# Substitutions in a minibinder against a Yersinia tail fiber assembly protein

The target is a tail fiber assembly protein from Yersinia.

Target sequence: MDAYLMINDIDKITATAPRSRNIEHYIDVTITDNIAGGTFNFSAAPVDSMAYCVEIYQRALAGDYGVVSVCPDDGNYYEWDGSGWALARTHAELEQEADEYKKANLLTLAAEAIAPLQDAVDLAIATDSEKELITAWKKYRVLLMRIDIAQSPDIIWPVVPE

Starting binder sequence: MKKILLKDKNGEETFDFPGGAILVEFDGEKYRLIQIGEDEFVLIPEDPYKSNPRADFIEITVL

In silico complex, binder last:
């Protein structure tokens, strides 16, 4: 992280565009090094062993770099676009993405459960209990595959086999 | 400089922590690794809907 710490004198930098998703924990700023002329993003925090990091956080919080732009907390997902918090994904889109992830994860778990049971069947050593279980898992997997993600968040998830 | 180990069922990775808050990528997801005390840290998903916190447990260890 040595390249991260180009701040040798806080009075010789320019900080702009203070913004945060979690103002209590950090404030991001854009730093211009007035001597070297480069710009970079810096995450300042109130808890840090480096005094300049705490000082930048305190100055940003105090409004020295402008009013801190706090990300809206309304269930949508925003991204910083260089000057403001731009809507990237709506709450409805986020719920559907979470359900898509859940479906994919459950399909993976079903495949992992089926594989050893299928081996026992293929080797003709499956117990009656294992044959019943593989049937239940395969039915579960079929029901998962048929889930229409467009119905999010009103999806009825099939019950995991025992 | 502190070194922070993140570990879950899929693996582990060490990050250098220069201070306060950093953006890290672990297991394909982005988090803010945030110091909340001398040896106390939390992870906050950058996108709260990309992670399923009930499916995964991430251990944080200060090395």
């Amino acid at each position: 992280m040595d390249a991260y710490l180009m701040i040798n004198d806080i009075d010789k930098i320019t900080a702009t565009a203070p913004r945060s998703r979690n103002i209590e924990h950090y404030i991001d700023v854009t730093i211009t090094d007035n001597i070297a002329g480069g710009t970079f993003n810096f995450s300042a925090a109130p808890v840090d062993s480096m005094a300049y990091c705490v000082e930048i956080y305190q100055r940003a919080l105090a409004g020295d770099y402008g009013v801190v732009s706090v990300c809206p907390d309304d269930g949508n997902y925003y991204e910083w676009d260089g000057s403001g918090w731009a809507l990237a994904r709506t709450h409805a889109e986020l719920e559907q993405e979470a359900d898509e992830y859940k479906k994919a994860n459950l399909l993976t778990l079903a495949a992992e459960a089926i594989a050893p049971l299928q081996d026992a069947v293929d080797l003709a050593i499956a117990t009656d209990s294992e044959k019943e279980l593989i049937t239940a898992w395969k039915k579960y997997r079929v029901l998962l595959m048929r889930i229409d993600i467009a119905q999010s968040p009103d999806i009825i998830w099939p019950v995991v086999p025992e | 400089m502190k070194k922070i180990l993140l570990k879950d069922k899929n693996g582990e990775e060490t990050f250098d922590f220069p201070g306060g808050a950093i953006l890290v990528e672990f297991d394909g997801e982005k988090y803010r690794l945030i110091q909340i005390g001398e040896d106390e840290f939390v992870l906050i998903p950058e996108d709260p809907y990309k992670s399923n916190p009930r499916a995964d447990f991430i251990e944080i260890t200060v090395l």

All structures and effects on binding described here are computed predictions, not laboratory measurements.

## Isoleucine in place of Pro18

The first mutant carries isoleucine in place of Pro18, in a binder loop, and scores level with the reference, meaning the best design so far, here the starting sequence. Neither is placed reliably on the target, so contacts cannot explain the result. Proline stays.

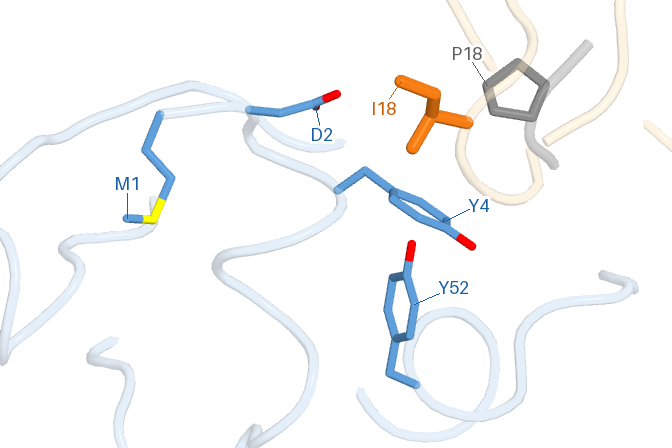
Isoleucine (orange) in place of binder Pro18 (gray), with target Met1, Asp2, Tyr4 and Tyr52 in blue. These views use one predicted model apiece and draw its polar contacts as dashes; the text goes by what most predictions agree on, which may be fewer bonds.

## Lysine in place of Gly19

With lysine in place of Gly19 in the same loop, computed binding goes down. Lysine adds length and positive charge where there was no side chain, but the binding mode is uncertain before and after, leaving the cause open.

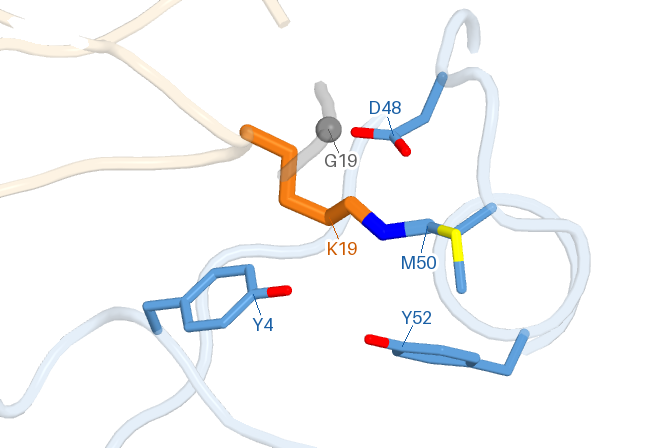
Lysine in place of binder Gly19, with target Tyr4, Asp48, Met50 and Tyr52.

## Serine in place of Asp16

Serine in place of Asp16, on the binder's second strand, leaves computed binding about the same. Removing this negative charge does not settle how the binder sits, and the reference stands.

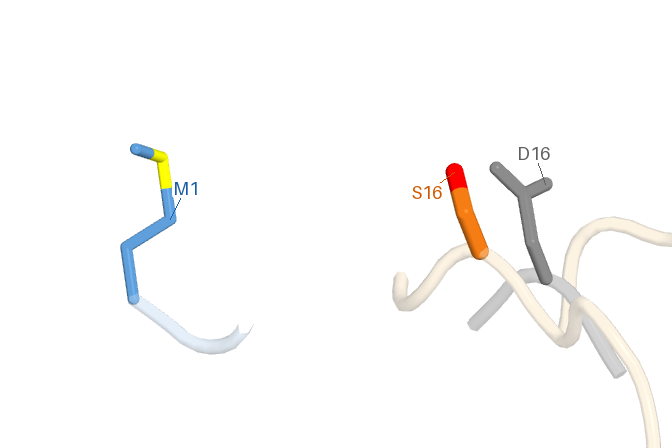
Serine in place of binder Asp16, with target Met1.

## Arginine in place of Met1

A mutant with arginine in place of the binder's Met1 scores on a par with the reference. The new side chain, at the amino terminus, finds no consistent partner on the target and is not retained.

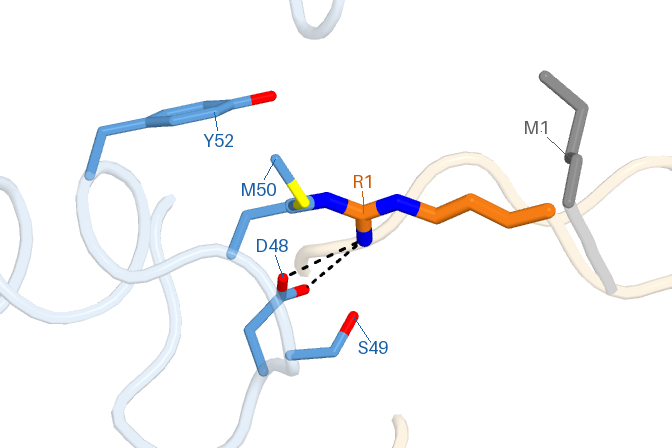
Arginine in place of binder Met1, with the old binder overlaid on the new pose and target Asp48, Ser49, Met50 and Tyr52 shown.

## Histidine in place of Arg32

Computed binding drops with histidine in place of Arg32, on the binder's fourth strand. Histidine is shorter and mostly neutral, but neither complex is defined well enough to identify a lost interaction.

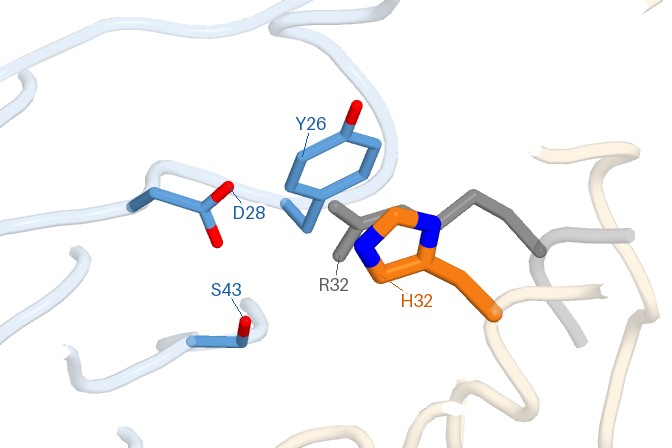
Histidine in place of binder Arg32, with target Tyr26, Asp28 and Ser43.

## Valine in place of Arg32

Valine in place of the binder's Arg32 also scores below the reference, again without a dependable placement. Since valine generally suits strands, the two results suggest that arginine's reach or charge matters here.

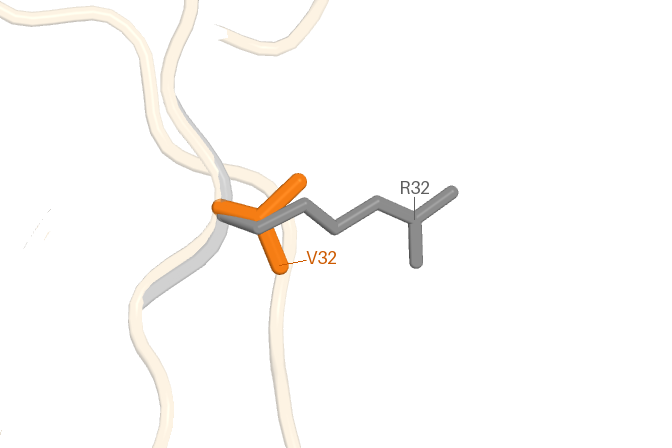
Valine in place of binder Arg32, with the old binder overlaid on the new pose and no target residue near enough to draw.

## Proline in place of Leu23 and glutamate in place of Phe57

This mutant combines proline in place of Leu23, on the binder's third strand, with glutamate in place of Phe57, in its helix, and computed binding goes up. Neither new residue touches the target consistently, yet contacts can now be discerned elsewhere on the binder.

The effect may be indirect: removing large hydrophobic side chains could alter the binder's shape or discourage competing orientations. Neither substitution is tested alone, so the gain belongs to the pair. Both enter the new reference.

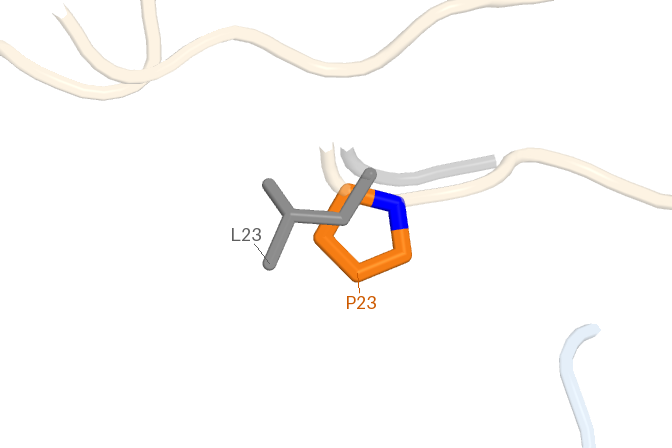
Proline in place of binder Leu23, with no target residue near enough to draw.

## Tyrosine in place of Ala21

With tyrosine in place of Ala21, in a binder loop, the mutant scores far below the new reference. Alanine rests against target Tyr26 while its backbone forms a hydrogen bond to target Ser43. The mutant has no reliable placement, plausibly because an aromatic ring cannot fit where the backbone approaches the target so closely.

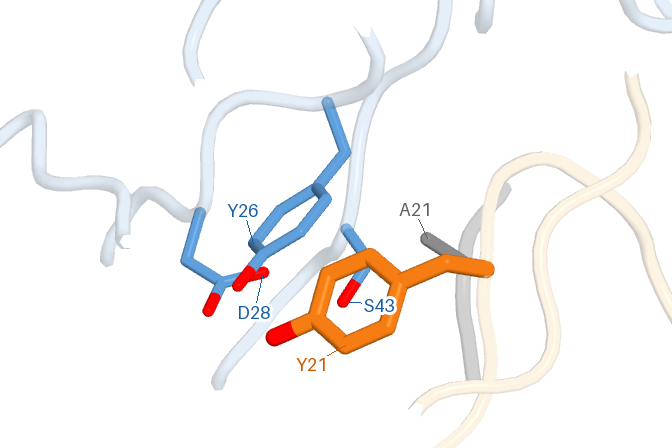
Tyrosine in place of binder Ala21, overlaid on the reference pose, with target Tyr26, Asp28 and Ser43.

## Serine in place of Glu46

Serine in place of Glu46, another binder loop residue, sends computed binding sharply down. The glutamate forms a salt bridge with target Arg21, which a short, neutral serine cannot reproduce. The binder's orientation becomes uncertain, suggesting that this charge pair helps anchor it.

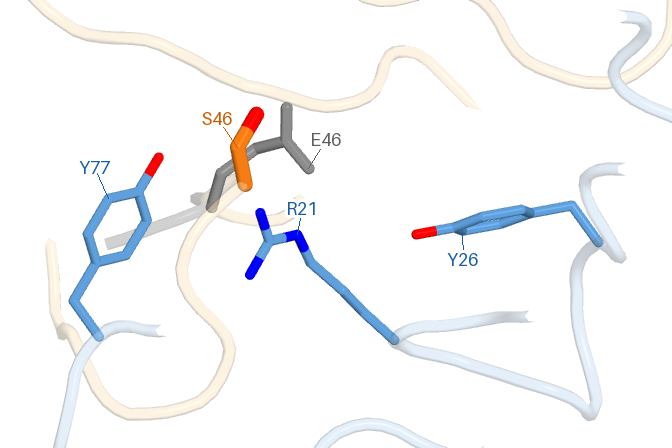
Serine in place of binder Glu46, overlaid on the reference pose, with target Arg21, Tyr26 and Tyr77.

## Isoleucine in place of Pro48

Computed binding falls steeply with isoleucine in place of the binder's Pro48. This loop proline lies against target Tyr77 and Leu94, whereas the mutant has no well-defined binding mode. Isoleucine is also nonpolar, so the position probably depends on proline's compact ring or its restraint of the backbone.

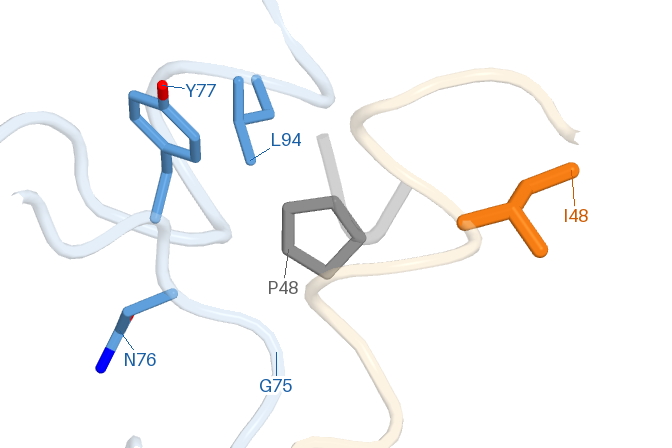
Isoleucine in place of binder Pro48, overlaid on the reference pose, with target Gly75, Asn76, Tyr77 and Leu94.

## Tryptophan in place of Ala21

Tryptophan in place of the binder's Ala21 scores far below the reference. Alanine's close fit with target Tyr26 and Ser43 gives way to an uncertain arrangement. Together with the tyrosine result, this points to a shortage of room.

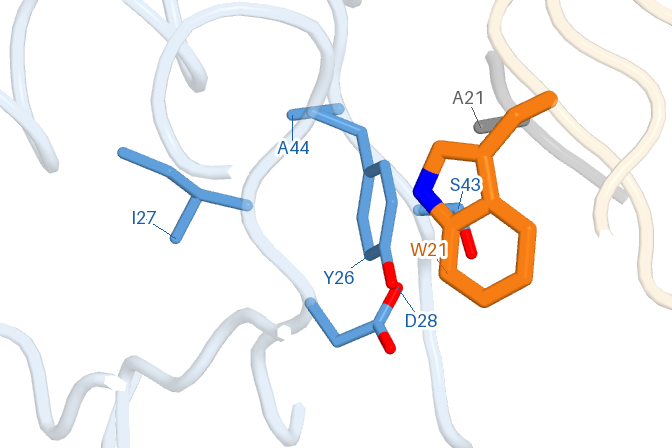
Tryptophan in place of binder Ala21, overlaid on the reference pose, with target Tyr26, Ile27, Asp28, Ser43 and Ala44.

## Glutamine in place of Glu46

With glutamine in place of the binder's Glu46, computed binding goes down by a wide margin. Glutamine keeps roughly the size of glutamate and can form hydrogen bonds, but makes no salt bridge. The loss of a clear placement therefore suggests that target Arg21 needs a charged partner.

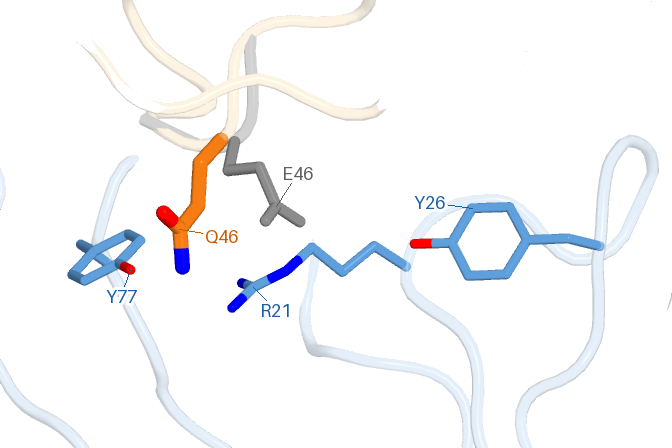
Glutamine in place of binder Glu46, overlaid on the reference pose, with target Arg21, Tyr26 and Tyr77.

## Histidine in place of Arg32, alongside Pro23 and Glu57

Histidine in place of Arg32, now in the binder carrying Pro23 and Glu57, lands far below the reference. Here arginine lies along target Tyr26 and forms a salt bridge with target Asp28, while the mutant cannot be positioned with confidence. Histidine probably lacks the length and charge for this role, as would the valine tried earlier.

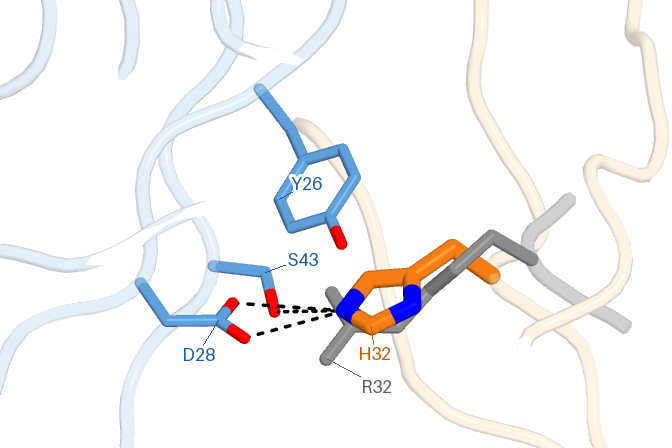
Histidine in place of binder Arg32, with target Tyr26, Asp28 and Ser43.

## Arginine in place of Glu46

A large fall in computed binding follows from arginine in place of the binder's Glu46. A positive side chain replaces the salt-bridge partner of target Arg21, and the complex is again poorly defined. Repulsion may contribute, but the missing negative charge is the simplest explanation for all three substitutions here.

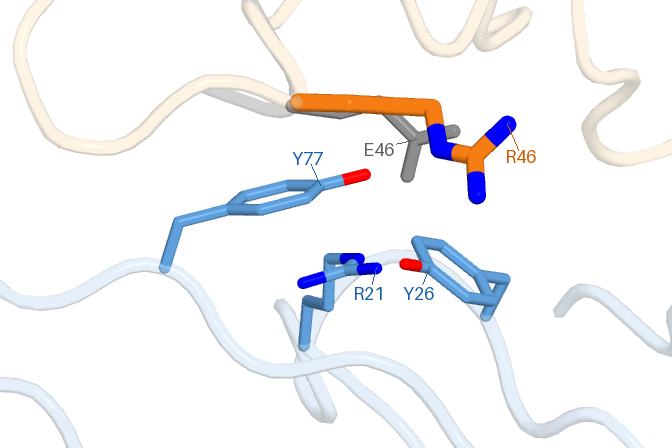
Arginine in place of binder Glu46, overlaid on the reference pose, with target Arg21, Tyr26 and Tyr77.

## Alanine in place of Gly19

With alanine in place of the binder's Gly19, the mutant scores above the reference. Glycine only grazes target Asp48, whereas alanine nestles against target Phe42 and Met50. Binder Ala21 also gains a hydrogen bond joining its backbone to that of target Ser43. Farther away, binder Tyr49 gains a hydrogen bond to target His91 and loses its packing against target Ala98.

The added methyl group probably suits the nonpolar patch and may steady the loop. Lysine could be too long or too charged for this site, although it was tried only in the starting sequence. Ala19 joins the reference.

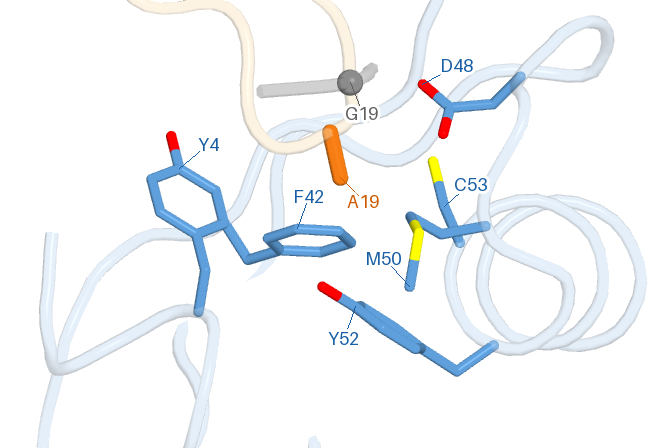
Alanine in place of binder Gly19, with target Tyr4, Phe42, Asp48, Met50, Tyr52 and Cys53.

## Leucine in place of Asp47

Leucine in place of Asp47, in a binder loop, raises computed binding greatly. Aspartate forms a salt bridge with target Arg89 but also sits near the negative charge of target Glu97. Leucine instead packs against target Tyr77 and Leu94, and neighbouring binder Pro48 gains contact with target Gly75.

Hydrophobic packing and relief from repulsion apparently outweigh the lost salt bridge. The contrast with binder Glu46 suggests that the worth of a charge pair depends on its surroundings. Leu47 is kept.

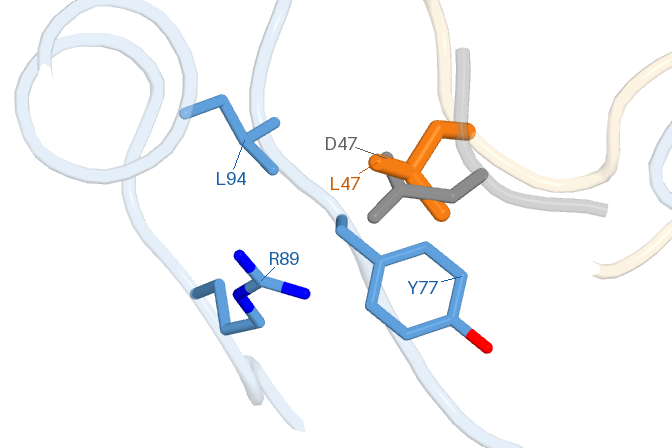
Leucine in place of binder Asp47, with target Tyr77, Arg89 and Leu94.

## The design with Ala19, Pro23, Leu47 and Glu57

The best design overall has alanine in place of Gly19, proline in place of Leu23, leucine in place of Asp47 and glutamate in place of Phe57. It scores far above the start, and its interface is predicted with confidence.

Final binder sequence: MKKILLKDKNGEETFDFPAGAIPVEFDGEKYRLIQIGEDEFVLIPELPYKSNPRADEIEITVL

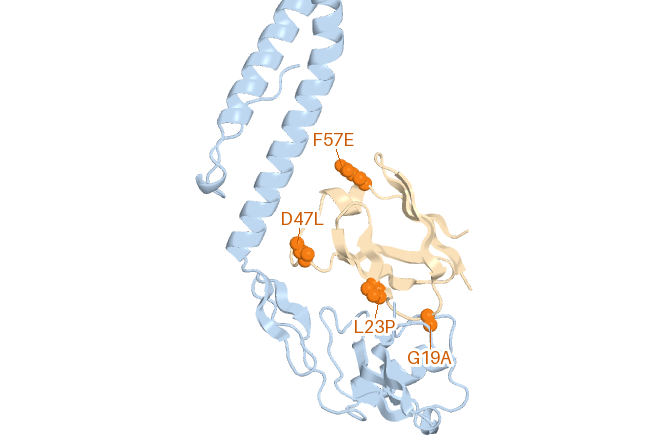
The whole final complex, with the target pale blue, the binder pale orange and the substituted side chains as orange spheres.

## What the target wants from a binder

The predictions favor small side chains where the binder's loop runs close to the target. Binder Ala19 meets target Phe42, Met50 and Tyr52, while the backbones of binder Gly20 and Ala21 form hydrogen bonds to target Asp48 and Ser43, respectively.

They also favor complementary charges at binder positions 32 and 46. Binder Arg32 pairs with target Asp28, lies against target Tyr26 and forms a hydrogen bond to target Ser43. Binder Glu46 pairs with target Arg21.

Against target Tyr77 and Leu94, the predicted preference is for nonpolar packing by binder Leu47 and Pro48. Other modelled contacts remain untested by substitution, including binder Ile34 and Ile44 with target His25, binder Tyr49 with target Leu94, and binder Arg54 with target Tyr101.

Finally, the predictions favor retaining binder Pro23 and Glu57, whose separate effects are unknown. They argue against lysine at binder position 19, bulky aromatics at 21, histidine or valine at 32, loss of the negative charge at 46, a return to aspartate at 47 and isoleucine at 48.